The binder covers a long, mostly helical surface, lined with both nonpolar and charged side chains, on a VWA domain-containing protein from the Bacillus subtilis group. It is a 75-residue minibinder that lays two helices along this face.

Target: MSNKIDTIKHWYEKEGFVSPDDFKWLIDRTELSVKQQDAITEYKRSEEVTVNQFRQAQEEIQRLRAEKKKIEKKFKKAIKEIRDIRDVAGKSTGAYLFAKNALVALEGDAE

Starting binder: DDDDDDAERIFREYIRKAEVLLQVYEQLSEEIKKEGYSDEEKKKLEKKLENIAEFLVEVAEILDRFRRRRRRRRR

Structure prediction before any mutation:
Amino acid sequence: MSNKIDTIKHWYEKEGFVSPDDFKWLIDRTELSVKQQDAITEYKRSEEVTVNQFRQAQEEIQRLRAEKKKIEKKFKKAIKEIRDIRDVAGKSTGAYLFAKNALVALEGDAE
Amino acid sequence: DDDDDDAERIFREYIRKAEVLLQVYEQLSEEIKKEGYSDEEKKKLEKKLENIAEFLVEVAEILDRFRRRRRRRRR
Repeated sequence: MSNKIDTIKHWYEKEGFVSPDDFKWLIDRTELSVKQQDAITEYKRSEEVTVNQFRQAQEEIQRLRAEKKKIEKKFKKAIKEIRDIRDVAGKSTGAYLFAKNALVALEGDAE
Repeated sequence: DDDDDDAERIFREYIRKAEVLLQVYEQLSEEIKKEGYSDEEKKKLEKKLENIAEFLVEVAEILDRFRRRRRRRRR
């Protein structure tokens, strides 16, 4: 295949013309080359879109992780205040019992 | 697509936890009023309840921002 171009060149250098069949082969080969280049161009453009979408997804994941961390910190602080209420309320009080039960409900999934 | 479903599930879990915490806040407030605490004890306990309410407001603000961002992407 690749040697056919060289063969056609050699013939043309000696004879000064190209056969109709060889001329058609050159045209067909050129059209194939253009199609191959167009496919490469489209593939590169599609790859660029995919990379950009991946970058945007990574940025969104990092924003979500930061928001999750903030919320979890606030819940931990709220649970600490409930613990402090339990410790201050006195063991025989309704506030103590409710704070104790609330802590089980809020922290019980840790185990 | 699947990531959106997971984010929505996590968002709903935090709403559920915030609602539980709000119920706990309201019930503790009622129990503290029922007990015969001194004015000084009551003030101390009520300050801790105020801190819980502040954390709930902050959580609600974060969840509201999350909800608004998701609406913009859908529309």

All structures and binding effects here are computed, and none has been tested by experiment. Each round changes the current lead, initially the starting binder, and only improvements are carried forward.

## Round 1: K44M/I52M

The predicted effect of K44M/I52M is unfavorable for binding. In the binder's second helix, M44 rests against target V88, which lysine only grazed, while M52 leaves target E81 for I82. Binder Y14 also loses target K68. Extra nonpolar contact evidently does not guarantee a gain, though neither change can be blamed alone.

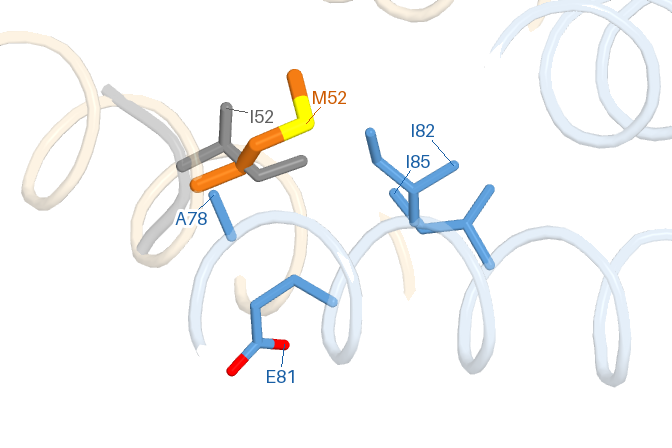
I52M near target A78, E81, I82 and I85, with the old side chain gray, the new one orange and target residues blue. In every panel, a dashed line is a polar contact in that particular model; only those that persist from model to model count as bonds in the text.

## Round 2: Y14K/I52W

Y14K/I52W appears severely detrimental to predicted binding. In the lead's first helix, Y14 lies against target K68, I71, E72 and F75 and hydrogen-bonds to E72, while I52 meets target E81. The variant cannot be placed reliably on the target, so lysine's charge and tryptophan's bulk are only possible causes.

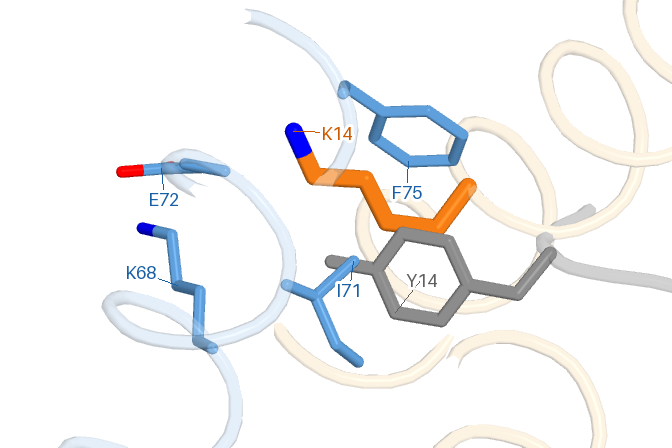
Y14K with target K68, I71, E72 and F75.

## Round 3: R73H

Binding under R73H is predicted to be preserved. Near the binder's C-terminus, arginine only brushes target E60, and histidine finds no lasting partner. So marginal a contact probably contributes little.

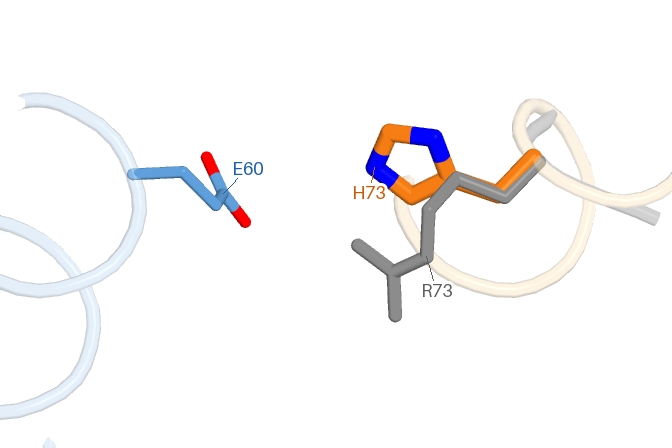
R73H near target E60, with the old binder overlaid on the new pose.

## Round 4: Y14N/R73A

For Y14N/R73A, modeled binding is steady. Binder N14 gives up tyrosine's packing and hydrogen bond, just skimming target I71 and F75, and A73 loses the faint touch on target E60. The contacts do not explain this tolerance, but it suggests that Y14 is less essential than it looks.

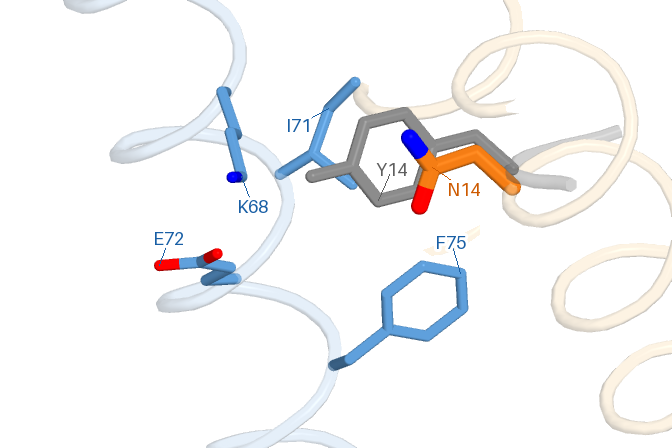
Y14N with target K68, I71, E72 and F75.

## Round 5: I52L

I52L has an unfavorable computed effect on binding. Leucine trades target E81 for A78 and I82, while binder V24 loses I82 and binder I10 replaces Y14 against target K68. Leucine matches isoleucine in size but branches farther from the backbone, which may disturb neighboring packing in this design.

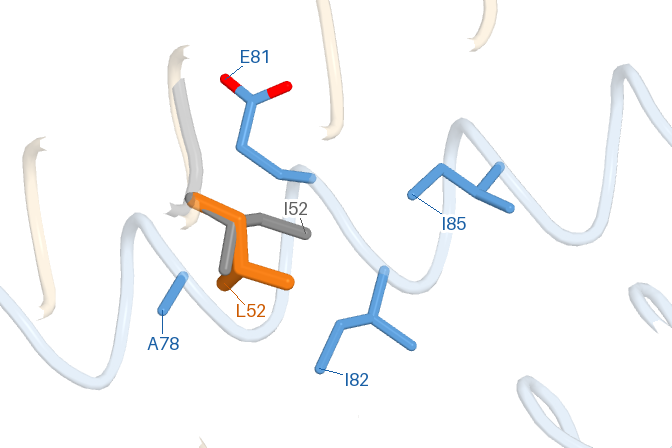
I52L with target A78, E81, I82 and I85.

## Round 6: V24I

V24I appears beneficial to binding in the model. Valine, in the binder's first helix, touches target I82 and A102; isoleucine keeps A102, releases I82 and reaches F98 and L106. Nearby contacts shift, with binder L21 replacing V20 against L106. The added carbon plausibly fills this nonpolar patch better, and the V24I design becomes the current lead.

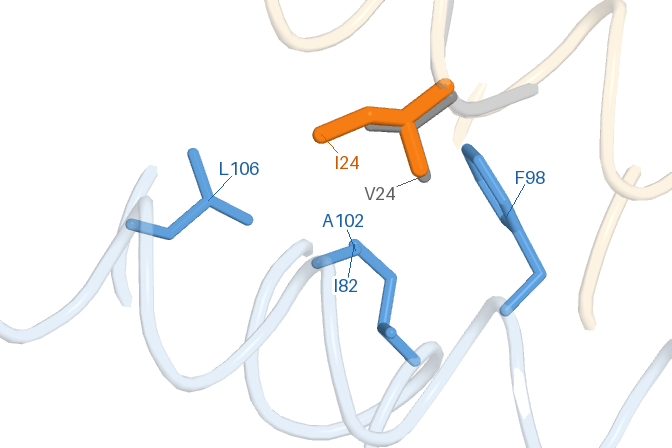
V24I with target I82, F98, A102 and L106.

## Round 7: Q27K

With Q27K, predicted binding is preserved. Both side chains lean on target F98, probably through their methylene groups, so the new charge seems to matter little.

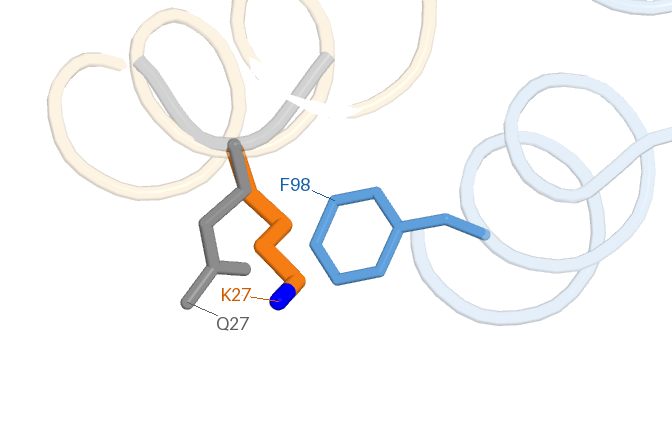
Q27K beside target F98.

## Round 8: I52L/F66I

For I52L/F66I, expected binding holds steady. Binder L52 keeps target A78 and again swaps E81 for I82, while I66 retains target L64 and adds E67. Binder K48 gains a salt bridge to E81. Either F66I or the lead's I24 might offset the cost that I52L showed earlier. Neither change is kept.

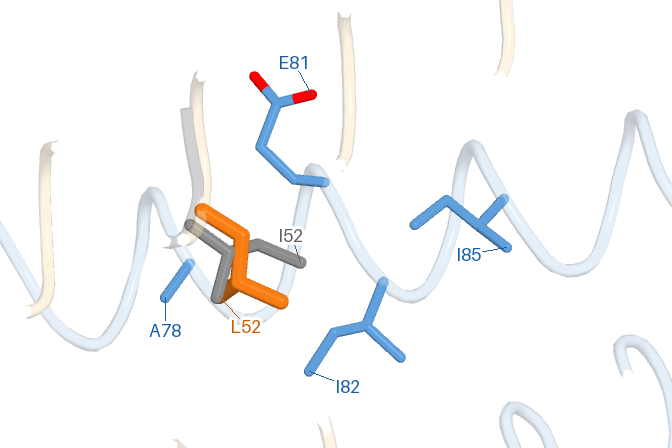
I52L with target A78, E81, I82 and I85.

## Round 9: I24Q/R73Q

The modeled effect of I24Q/R73Q is strongly unfavorable for binding. Binder Q24 keeps target A102 but loses F98 and L106, and the binder's loop loses a hydrogen bond from Y37 to the backbone of target A89. Q73 grazes target E60 much as arginine did. Since position 73 has tolerated other replacements, a polar amide in the nonpolar patch at 24 is the likelier cause.

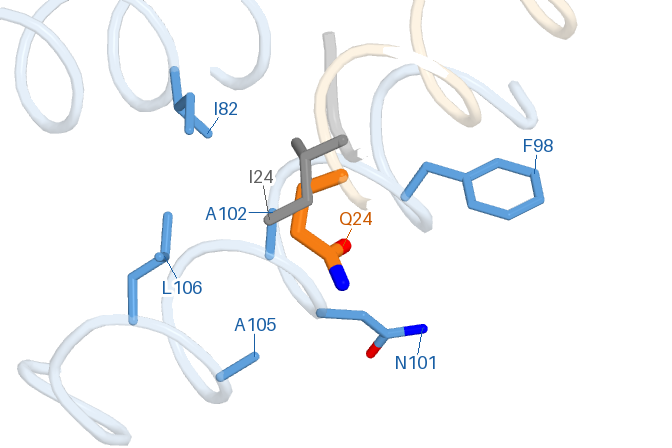
I24Q with target I82, F98, N101, A102, A105 and L106.

## Round 10: K48H

K48H appears inconsequential for predicted binding. Histidine, in the binder's second helix, stays against target I85 but exchanges lysine's salt bridge to D84 for a hydrogen bond to E81. One polar contact may simply compensate for the other.

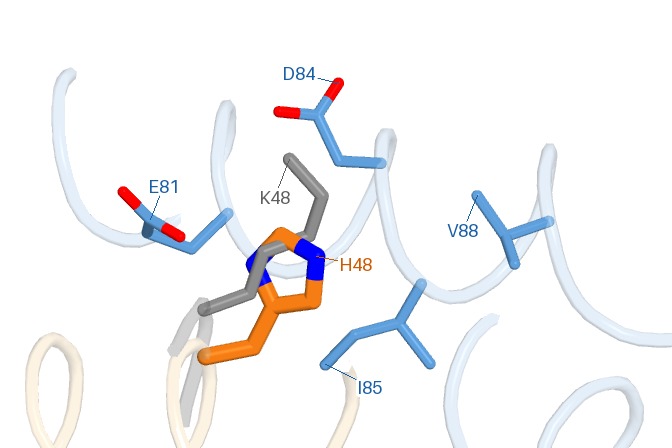
K48H with target E81, D84, I85 and V88.

## Round 11: E31N/E35L

Binding under E31N/E35L is computed to be greatly impaired. In the lead, E31 sits against target G94 and A95, and E35, in the binder's loop, against T93. The shorter N31 moves to target F98, which binder I24 loses, and L35 only skims T93, G94 and A95. Both glutamates may help seat the binder at the start of this target helix, but their roles are not separated.

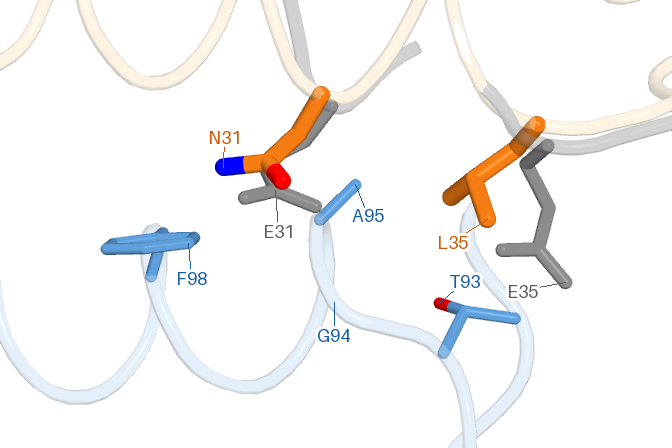
E31N/E35L with target T93, G94, A95 and F98.

## Round 12: L49Q/F66N

For L49Q/F66N, predicted binding stays level. In the binder's second helix, position 49 lets go of target I85, and position 66 replaces packing against target L64 with a hydrogen bond to E67. Binder L28 and L45 still cover I85, which may make L49 dispensable.

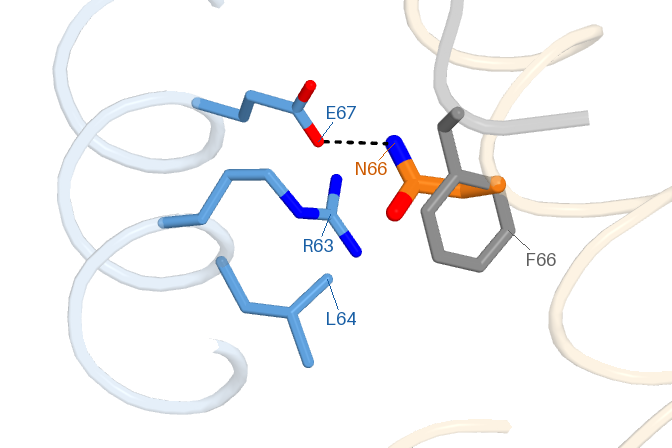
F66N with target R63, L64 and E67.

## Round 13: V59I

V59I is neutral for binding in the prediction. Valine touches target I71, K74 and F75, whereas isoleucine keeps only K74 and F75. The substitution that helped at binder position 24 finds no new partner here.

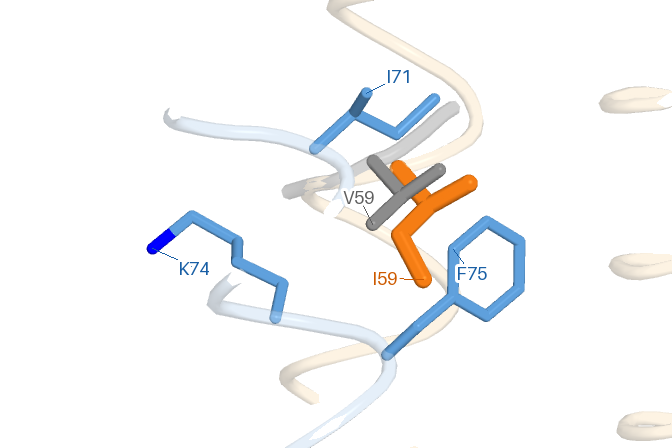
V59I with target I71, K74 and F75.

## Round 14: V20M/I62N

V20M/I62N appears detrimental to computed binding. Binder M20 reaches target A105 and L106, where valine hardly touched L106, while N62 keeps target I71 but loses E67. Binder L21 loses L106 and I24 loses target F98. Methionine may crowd its neighbors, or asparagine may cover I71 poorly; the pair leaves this open.

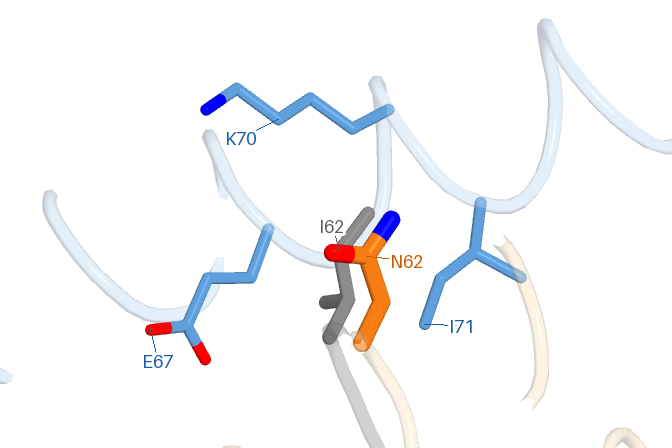
I62N with target E67, K70 and I71.

## Round 15: V20L

Under V20L, modeled binding is preserved. Leucine makes fuller contact with target L106, and binder L21 picks up target A78. L106 is already covered by binder L21 and I24, so further contact may add little.

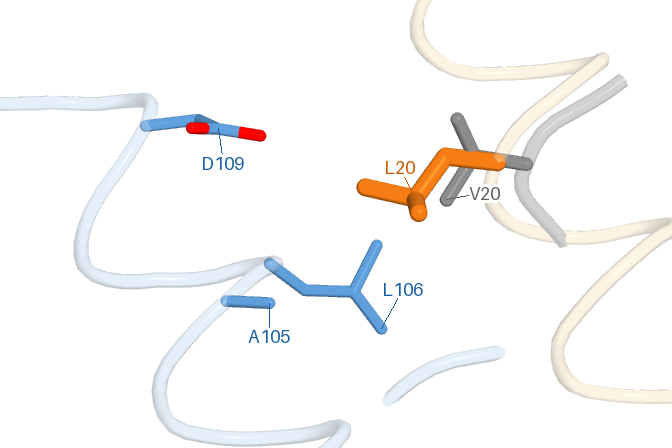
V20L with target A105, L106 and D109.

## Round 16: Y14L/L21V

For Y14L/L21V, predicted binding is lower. Binder L14 keeps target I71 and F75 but loses K68 and the E72 hydrogen bond. The smaller V21 holds target L106 but no longer reaches F75. Because Y14N was tolerated, shrinking position 21 is the stronger suspect, although it is not tested alone.

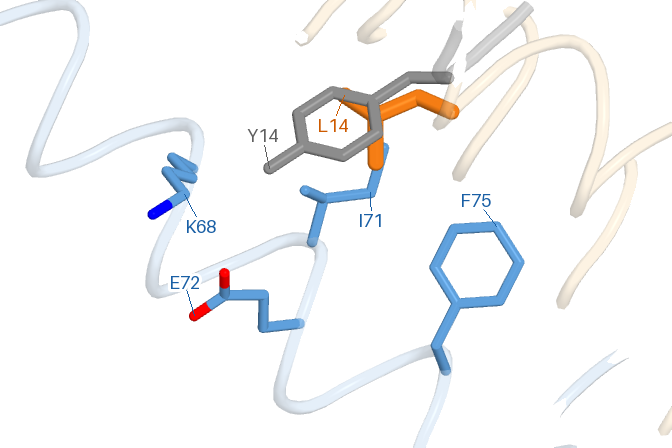
Y14L with target K68, I71, E72 and F75.

## Round 17: I10L/L21F

The expected effect of I10L/L21F is favorable for binding. Binder L10 settles against target K68, where isoleucine had no stable contact. F21 keeps leucine's partners, target F75 and L106, and adds A78, I79 and I82. The larger ring plausibly fills the nonpolar space among them, though L10 may share the credit. Both changes enter the current lead.

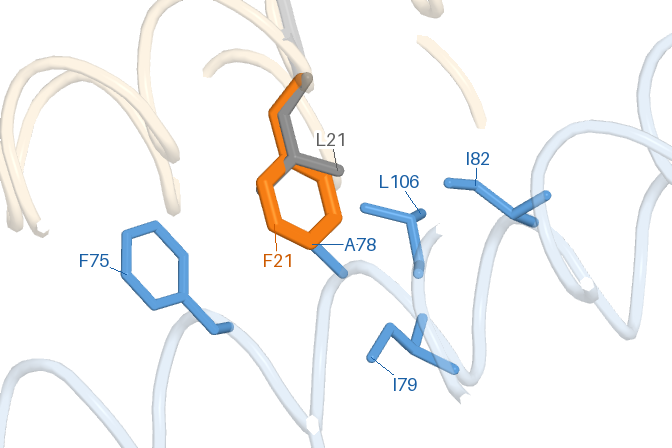
L21F with target F75, A78, I79, I82 and L106.

## The resulting binder

The best design carries I10L/L21F/V24I. It is predicted to bind better than the starting binder, with a confidently modeled interface.

Final binder: DDDDDDAERLFREYIRKAEVFLQIYEQLSEEIKKEGYSDEEKKKLEKKLENIAEFLVEVAEILDRFRRRRRRRRR

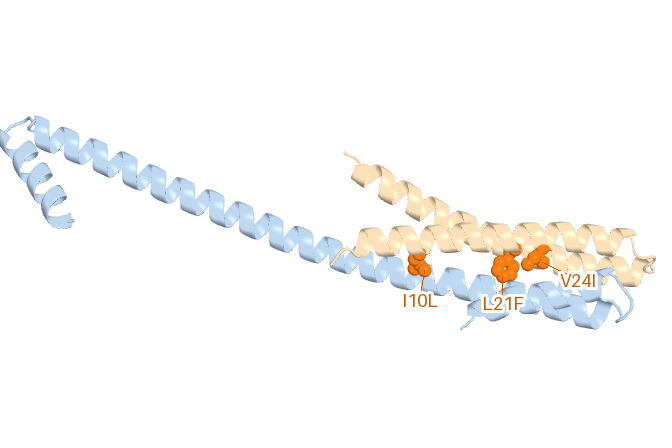
The final complex, with the target pale blue, the binder pale orange and side chains that differ from the start as orange spheres.

## What this target wants

The predictions favor well-fitted nonpolar side chains on the binder's first helix: isoleucine at 24 against target F98, A102 and L106, and phenylalanine at 21 against F75, A78, I79, I82 and L106, accompanied by leucine at 10. Only the gain at 24 is shown by a single change.

They also favor keeping binder E31 and E35 by target T93 to A95, and isoleucine at 52 and 62 in the second helix, although most of that evidence comes from paired changes. Binder L28, Y37, L45 and F55 make further contacts but are never varied. Positions 27, 48, 49, 59, 66 and 73 accept the replacements tried, and 14 and 20 accept at least some.

The models argue against a polar residue at 24, a smaller one at 21, replacing both glutamates together, and combining lysine at 14 with tryptophan at 52. Added contact alone is a poor guide, since the predicted gains come with better filling of the target's nonpolar patch between F75 and L106.